An aspartate flanked by glutamates marked the binding site on the target, a type II toxin-antitoxin system RelE/ParE family toxin from Flavobacteriales. The site comprised this acidic helix, a second helix and a strand near the N-terminus, and the binder was a nanobody. Every structure and every effect on binding described here was computed rather than measured.

Target sequence: MFEINILLRAELEVDEIAEYYESLSNGLGTKFFNEYQKYVDTLNTFPFFEEKYNIVRTLSLKKFPYTIHFTVDEINKIVTVYAVTSNYQNPNTTRIKL

Starting nanobody: EVQLVESGGGLVQPGGSLRLSCAASGRTSSIYTMAWFRQAPGQEREFVAGIGLSGRIKLYADSVRGRFTNSRDNSKNTLYLQMNSLRAEDTAVYYCAASTGKSYLLMHREERYDYWGQGTLVTVSS

A model of the two together, with the target as the first chain:
């Protein structure tokens, strides 16, 4: 089992995305929150998704075009969630610098 | 229906450590997310740390990440905040908060918390 530390920037990004979807349709922001939480929860038990750049791994949501960026410290059993970014943005602008 | 009582505040020198506790009583089985907030004199109350029901999902304010450790013991219905490397800027009344919503989203926002303690004072001074 892994501990998950969410950086405040990622939480703020999720908040902004949910506000965006809620502005499009009542309840859509909540659906985004639920999908995001579902995917973050899987990192407690299975965080071993492919490293996409440096030591950063990504996990894309199924129902929304957004990607979770995170790292895994296997020794200490810690996942750190750094960012949540749109799949429509250029990877060079969405990749985090550790 | 849920009461929260903070303890462990006090006077400490810069660089020192303190451990805060927040004991929950009443309908504690309904509590999902818990958090610490703090308020310095003349400032708005600000988020410090949040933790989900399992104790494994955590969020920290940037100003405390790496120095503070949030944890909970569900068998004792108690939330803890280990504060290390304390600075003068950490001086504040620290509040415990709890939410019954079954989500750990938006842990940093005051309005999601249904129950609040009365606070415990932490003073960091040479």
């Amino acid at each position: 089992m892994f501990e998950i530390n969410i950086l405040l920037r990622a939480e703020l990004e999720v908040d902004e995305i949910a506000e965006y979807y809620e502005s499009l349709s009542n309840g859509l922001g909540t659906k985004f929150f639920n999908e995001y939480q579902k995917y973050v929860d899987t990192l407690n038990t299975f965080p071993f998704f492919e490293e996409k750049y440096n030591i950063v791994r990504t996990l894309s949501l199924k129902k929304f075009p957004y990607t979770i960026h995170f790292t895994v410290d296997e020794i200490n059993k810690i996942v750190t969630v750094y960012a949540v970014t749109s799949n429509y943005q250029n990877p060079n602008t969405t990749r985090i610098k550790l | 229906e849920v009461q929260l009582v903070e303890s462990g505040g006090g006077l400490v020198q810069p660089g020192g450590s303190l451990r805060l506790s927040c004991a929950a009583s009443g309908r504690t089985s309904s509590i999902y997310t818990m958090a610490w907030f703090r308020q310095a004199p003349g400032q708005e109350r600000e988020f410090v740390a949040g933790i989900g029901l399992s104790g494994r999902i955590k969020l920290y304010a940037d100003s405390v990440r790496g120095r503070f450790t949030n944890s909970r013991d569900n068998s004792k219905n108690t939330l803890y905040l280990q504060m290390n490397s304390l600075r003068a800027e950490d001086t504040a009344v620290y509040y415990c908060a709890a939410s019954t919503g079954k989500s750990y989203l938006l842990m940093h926002r005051e309005e999601r918390y249904d129950y609040w303690g009365q606070g415990t004072l932490v003073t960091v001074s040479s």

Residues were numbered sequentially along each chain, not by an antibody scheme. In the starting model, the nanobody's CDR2 loop paired its backbone with target Ile4 and Ile6, while CDR3 lay against the helices. Each mutant was built from, and compared with, the best design so far, called the incumbent.

The first mutant changed lysine 58 to glutamate in CDR2, and leucine 106 to arginine and histidine 108 to tyrosine in CDR3. On the target, the lysine had formed a salt bridge with Glu3, the leucine had touched Asp15 and Phe33, and the histidine had rested on Leu8, Glu11 and Leu12. The modelled interface was about as good as before, and the starting design remained the incumbent. Binder Arg106 formed salt bridges with target Asp15 and Glu19, and the tyrosine hydrogen-bonded to Asp15, but binder Glu58 sat near the like charge of target Glu3 and some neighbouring CDR3 contacts disappeared. Gains and losses may have cancelled.

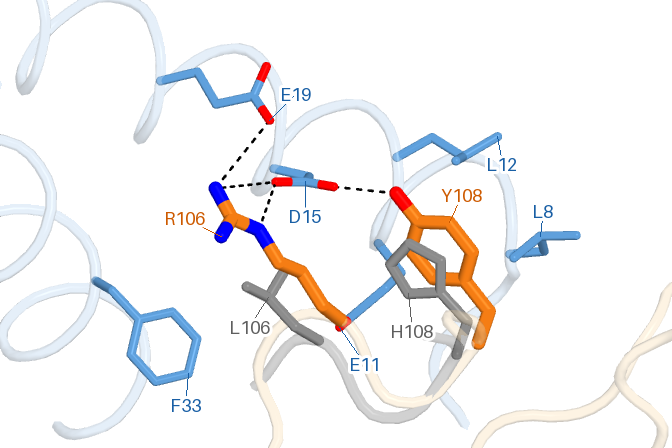
Histidine 108 to tyrosine and leucine 106 to arginine, with old side chains in gray, new ones in orange, and target residues including Leu8, Asp15 and Glu19 in blue. Throughout, dashed lines are the polar contacts of just the one model drawn; the text follows the consensus of the predictions, so the two can differ.

Leucine 105 to aspartate replaced a CDR3 side chain that had lain against target Phe33 and Tyr36. This mutant was expected to be a far weaker binder and was discarded. It could not be placed reliably on the target, so its contacts were unknown, although burying a carboxylate against aromatic rings near an acidic helix would plausibly be costly.

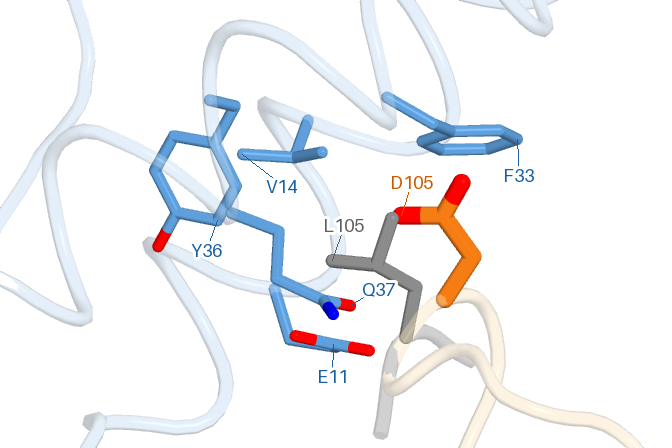
Leucine 105 to aspartate, laid onto the earlier design's pose beside target Phe33, Tyr36 and Gln37.

Methionine 107 to histidine altered a CDR3 residue whose backbone had hydrogen-bonded to target Glu11. The modelled interface deteriorated sharply, and methionine was kept. No dependable binding geometry emerged. A backbone bond did not explain such sensitivity to the side chain; the methionine may have helped to shape the loop.

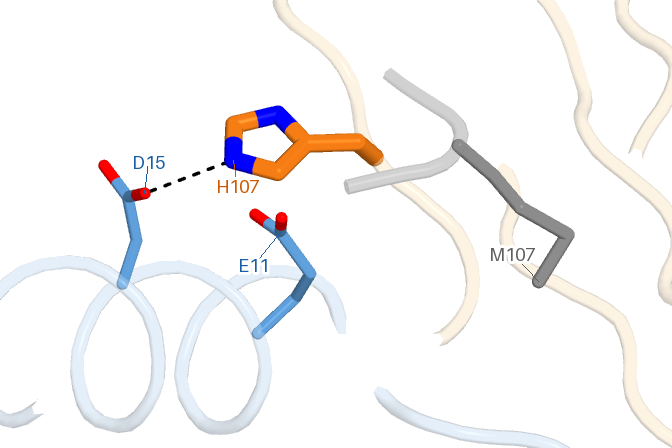
Methionine 107 to histidine, with target Glu11 and Asp15.

The next mutant combined arginine 56 to methionine and leucine 59 to isoleucine in CDR2 with leucine 105 to phenylalanine in CDR3. The arginine had touched target Met1, position 59 had covered target Ile6, Leu8 and Glu11, and position 105 had met target Phe33 and Tyr36. The modelled interface improved, and this mutant became the incumbent. Binder Met56 extended across target Met1, Phe2 and Glu3, while the isoleucine kept its predecessor's partners. Binder Phe105 lay against target Asp15, Ala18 and Phe33, and that target ring now touched binder Tyr104 instead of Leu106. Broader nonpolar packing was a likely cause, but no single substitution could be credited.

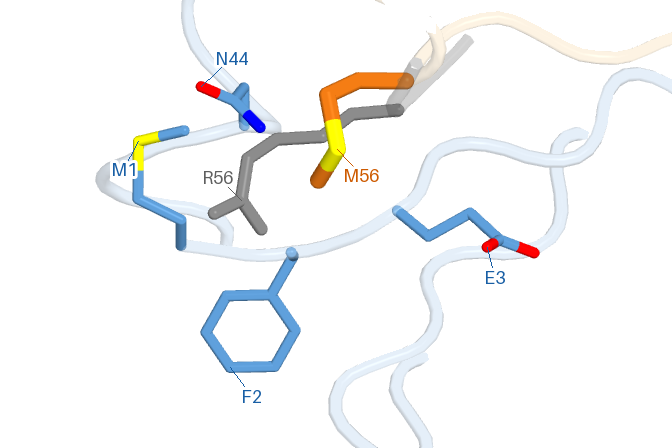
Arginine 56 to methionine, with target Met1, Phe2, Glu3 and Asn44.

Tyrosine 104 to arginine exchanged a CDR3 ring that, in the incumbent, had rested on target Phe33 and Gln37. The result was expected to be a stronger binder and was carried forward. The arginine lay along target Gln37, hydrogen-bonded to it through the backbone and formed a salt bridge with target Asp41. This charge pairing probably outweighed the loss of a backbone bond from binder Leu106 to target Glu11.

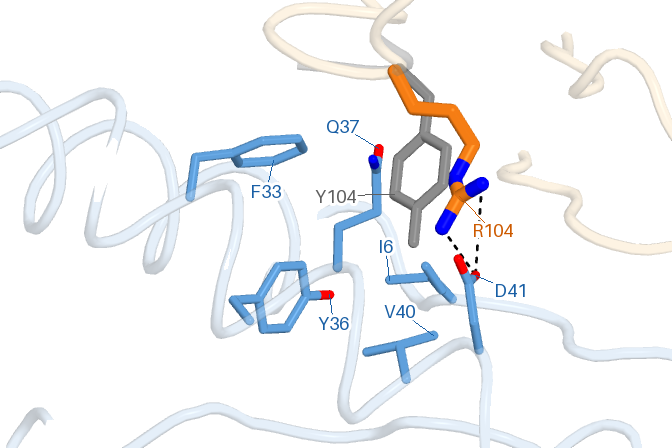
Tyrosine 104 to arginine, with target residues including Phe33, Gln37 and Asp41.

Leucine 106 to arginine was then tested alone, at a point when the leucine touched only target Asp15. The modelled interface improved, making this the new incumbent. Binder Arg106 formed salt bridges with target Asp15 and Glu19, and binder Met107 and His108 gained contacts on the same helix. A positive side chain appeared to suit this acidic surface better than a hydrocarbon. In the first mutant, the accompanying substitutions or the different background may have masked that benefit.

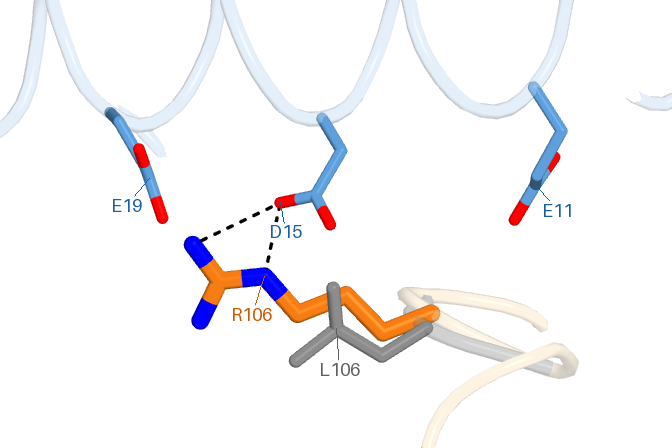
Leucine 106 to arginine, with target Glu11, Asp15 and Glu19.

Leucine 53 to arginine affected a CDR2 position with no persistent target contact. Predicted binding was essentially unchanged, and the incumbent stood. The arginine also found no partner, suggesting that added positive charge was of little use away from the target's carboxylates.

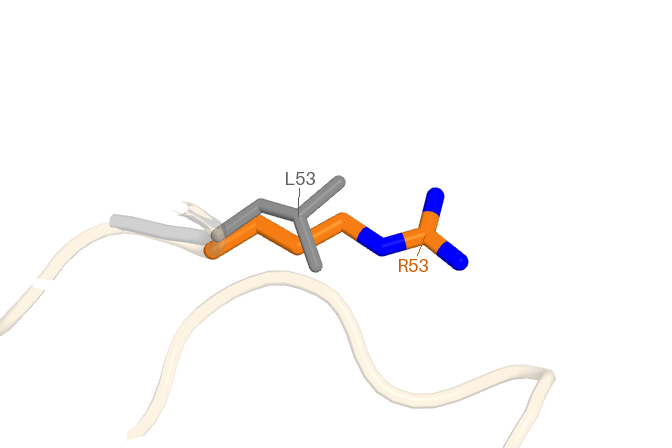
Leucine 53 to arginine, with no target residue near enough to draw.

In CDR3, glutamate 110 to alanine removed a charge that had not engaged the target. The mutant was expected to be neither a stronger nor a weaker binder and was not adopted. The alanine likewise made no lasting contact, and the glutamate had presumably been too distant to be repelled appreciably.

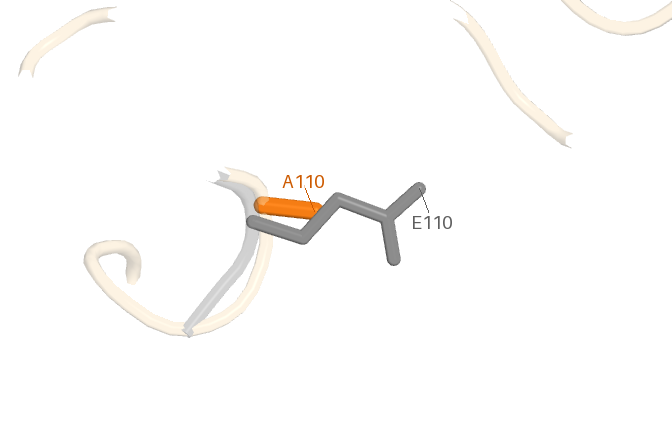
Glutamate 110 to alanine, with no target residue within drawing range.

Glycine 101 to serine added a small side chain at another CDR3 position lacking a steady partner. The modelled interface held level, so glycine stayed. The serine remained off the target, and a new hydrogen bond between binder His108 and target Glu11 brought no evident advantage.

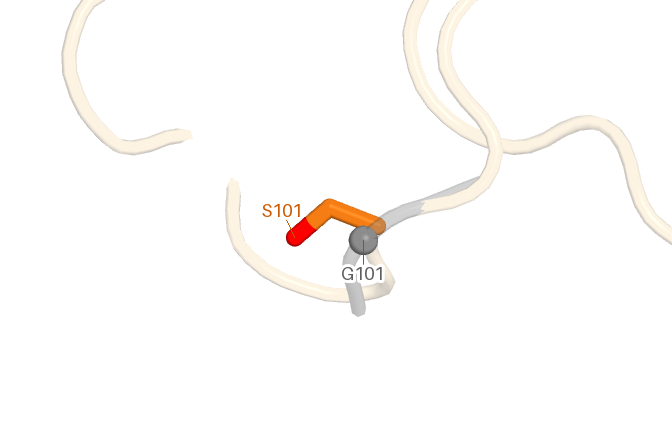
Glycine 101 to serine, with no target residue close enough to show.

Another mutant joined isoleucine 57 to methionine in CDR2 with arginine 104 to leucine and arginine 106 to valine in CDR3. The isoleucine had touched target Ile4, while the arginines had paired with target Asp41 and with Asp15 and Glu19, respectively. The modelled interface deteriorated greatly, and the mutant was rejected. The methionine now met target Ile6 and Gln37, the leucine only grazed Gly29, Thr30 and Phe33, and the valine sat against Glu11 and Asp15. Binder Phe105 also lost its contact with target Phe33. Removal of the salt bridges was the likeliest cause, consistent with the earlier single substitutions, although the methionine's share could not be separated.

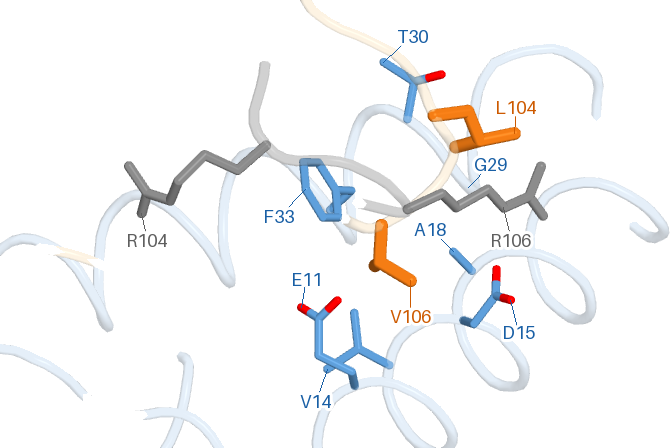
Arginine 106 to valine and arginine 104 to leucine, with target residues including Glu11, Asp15, Thr30 and Phe33.

Histidine 108 to glycine removed a CDR3 ring that had covered target Leu8, Glu11, Leu12 and Asp15 and hydrogen-bonded to the aspartate. A weaker binder was expected, and histidine was retained. The glycine offered only a backbone hydrogen bond to target Glu11. Binder Tyr60 gained backbone bonds to target Ile6 and Leu8, but these apparently did not make up for the lost packing on the helix.

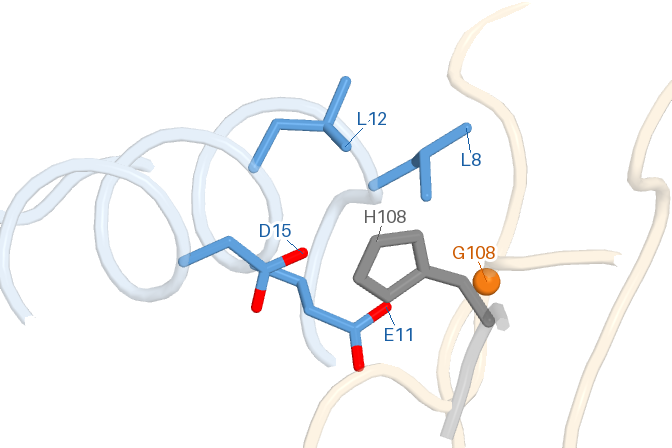
Histidine 108 to glycine, with target Leu8, Glu11, Leu12 and Asp15.

Isoleucine 59 to leucine, a reversion, was combined with glycine 101 to serine and glutamate 110 to alanine. Of the old residues, only the isoleucine had touched the target, at Ile6, Leu8 and Glu11. The modelled interface neither improved nor deteriorated appreciably, leaving the incumbent in place. Leucine met the same partners and the other two positions stayed out of contact, so this patch seemed to accept either branched side chain.

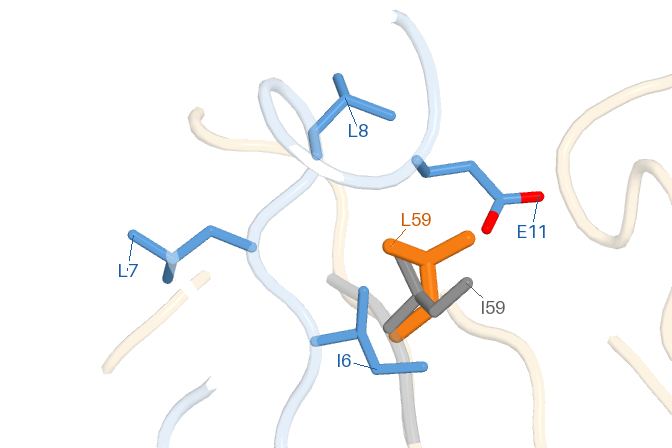
Isoleucine 59 to leucine, with target Ile6, Leu7, Leu8 and Glu11.

Arginine 109 to glutamate reversed the charge of a CDR3 residue that had formed salt bridges with target Asp15 and Glu19. The mutant was expected to be a weaker binder and was set aside. The glutamate lay close to target Asp15, which also lost its salt bridge to binder Arg106 and its packing against binder His108. Repulsion probably unsettled this part of the loop.

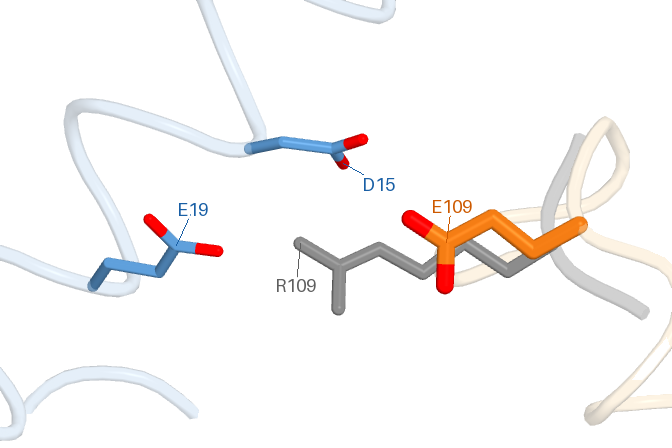
Arginine 109 to glutamate, with target Asp15 and Glu19.

Lysine 58 to leucine replaced the CDR2 side chain that had been paired with target Glu3. Expected binding hardly moved, and the lysine remained. The leucine still leaned on Glu3 and preserved the backbone bonds to target Ile4 and Ile6. Strand pairing thus seemed to matter more here than the salt bridge.

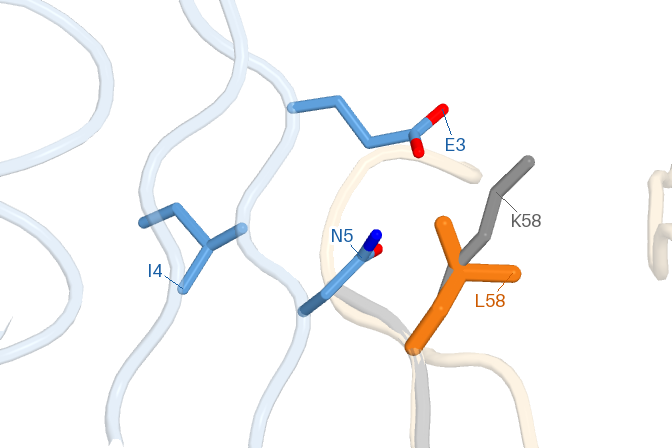
Lysine 58 to leucine, with target Glu3, Ile4 and Asn5.

Histidine 108 to tyrosine, now made alone, enlarged the ring lying over target Leu8, Glu11, Leu12 and Asp15. The modelled interface was comparable, and the incumbent was kept. Tyrosine packed against the first three residues and maintained a hydrogen bond to the aspartate. Together with the glycine mutant, this suggested that the position needed a ring able to donate a hydrogen bond, with either ring serving.

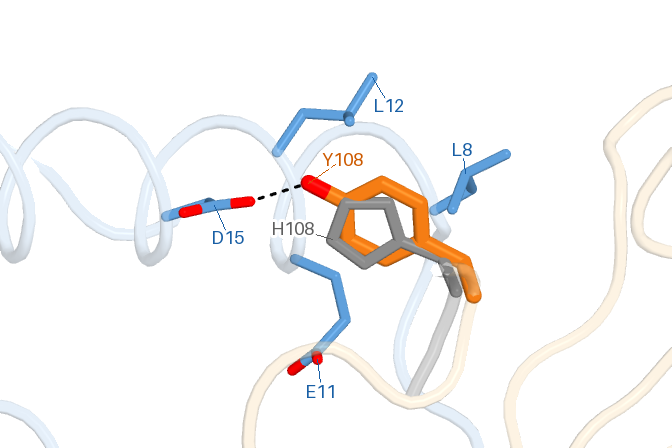
Histidine 108 to tyrosine, with target Leu8, Glu11, Leu12 and Asp15.

Phenylalanine 105 to tryptophan changed the CDR3 residue resting on target Ala18 and Phe33. This mutant was expected to bind about as well as the incumbent and did not replace it. The indole kept those partners, reached target Gly29 and Thr30, and hydrogen-bonded to target Asp15. Binder Arg106, Met107 and His108 meanwhile gave up contacts on the acidic helix, which may have offset the gain.

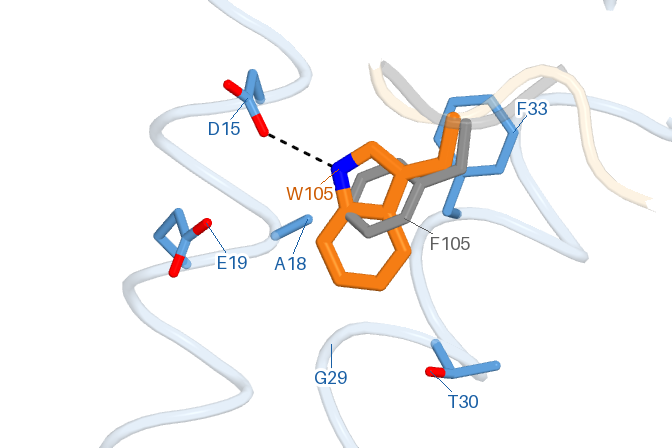
Phenylalanine 105 to tryptophan, with target residues including Asp15, Ala18, Gly29, Thr30 and Phe33.

The best design overall carried arginine 56 to methionine, leucine 59 to isoleucine, tyrosine 104 to arginine, leucine 105 to phenylalanine and leucine 106 to arginine. Its interface was modelled with confidence, and it was expected to be a far stronger binder than the starting nanobody.

Final nanobody: EVQLVESGGGLVQPGGSLRLSCAASGRTSSIYTMAWFRQAPGQEREFVAGIGLSGMIKIYADSVRGRFTNSRDNSKNTLYLQMNSLRAEDTAVYYCAASTGKSRFRMHREERYDYWGQGTLVTVSS

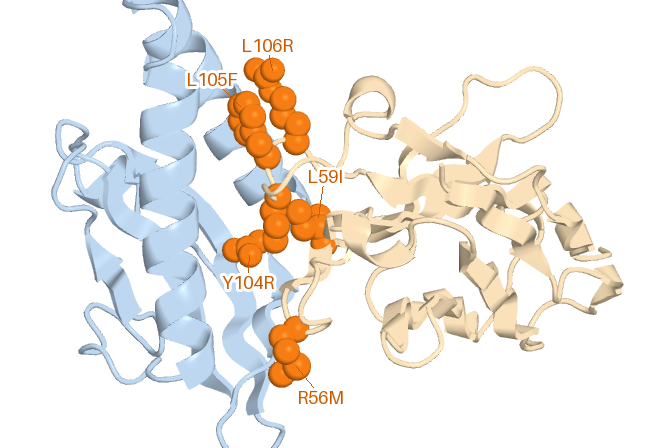
The final complex, with the target in pale blue, the binder in pale orange and side chains that differ from the start as orange spheres.

The predictions favored a binder whose CDR3 placed positive charge directly against the target's carboxylates: arginine at 104 for target Asp41, and at 106 and 109 for target Asp15 and Glu19. They also favored a large nonpolar residue at binder position 105, with phenylalanine or tryptophan against target Ala18 and Phe33, along with histidine or tyrosine at 108 and the original methionine at 107. In CDR2, the preferred arrangement was backbone pairing from positions 56 and 58 to target Ile4 and Ile6, supported by nonpolar side chains at 56, 57 and 59, with lysine or leucine acceptable at 58. The substitutions tried at binder positions 53, 101 and 110 made little predicted difference. The models argued against acidic residues at 105 or 109, histidine at 107, glycine at 108, and the combination that traded the arginines at 104 and 106 for nonpolar side chains alongside methionine at 57.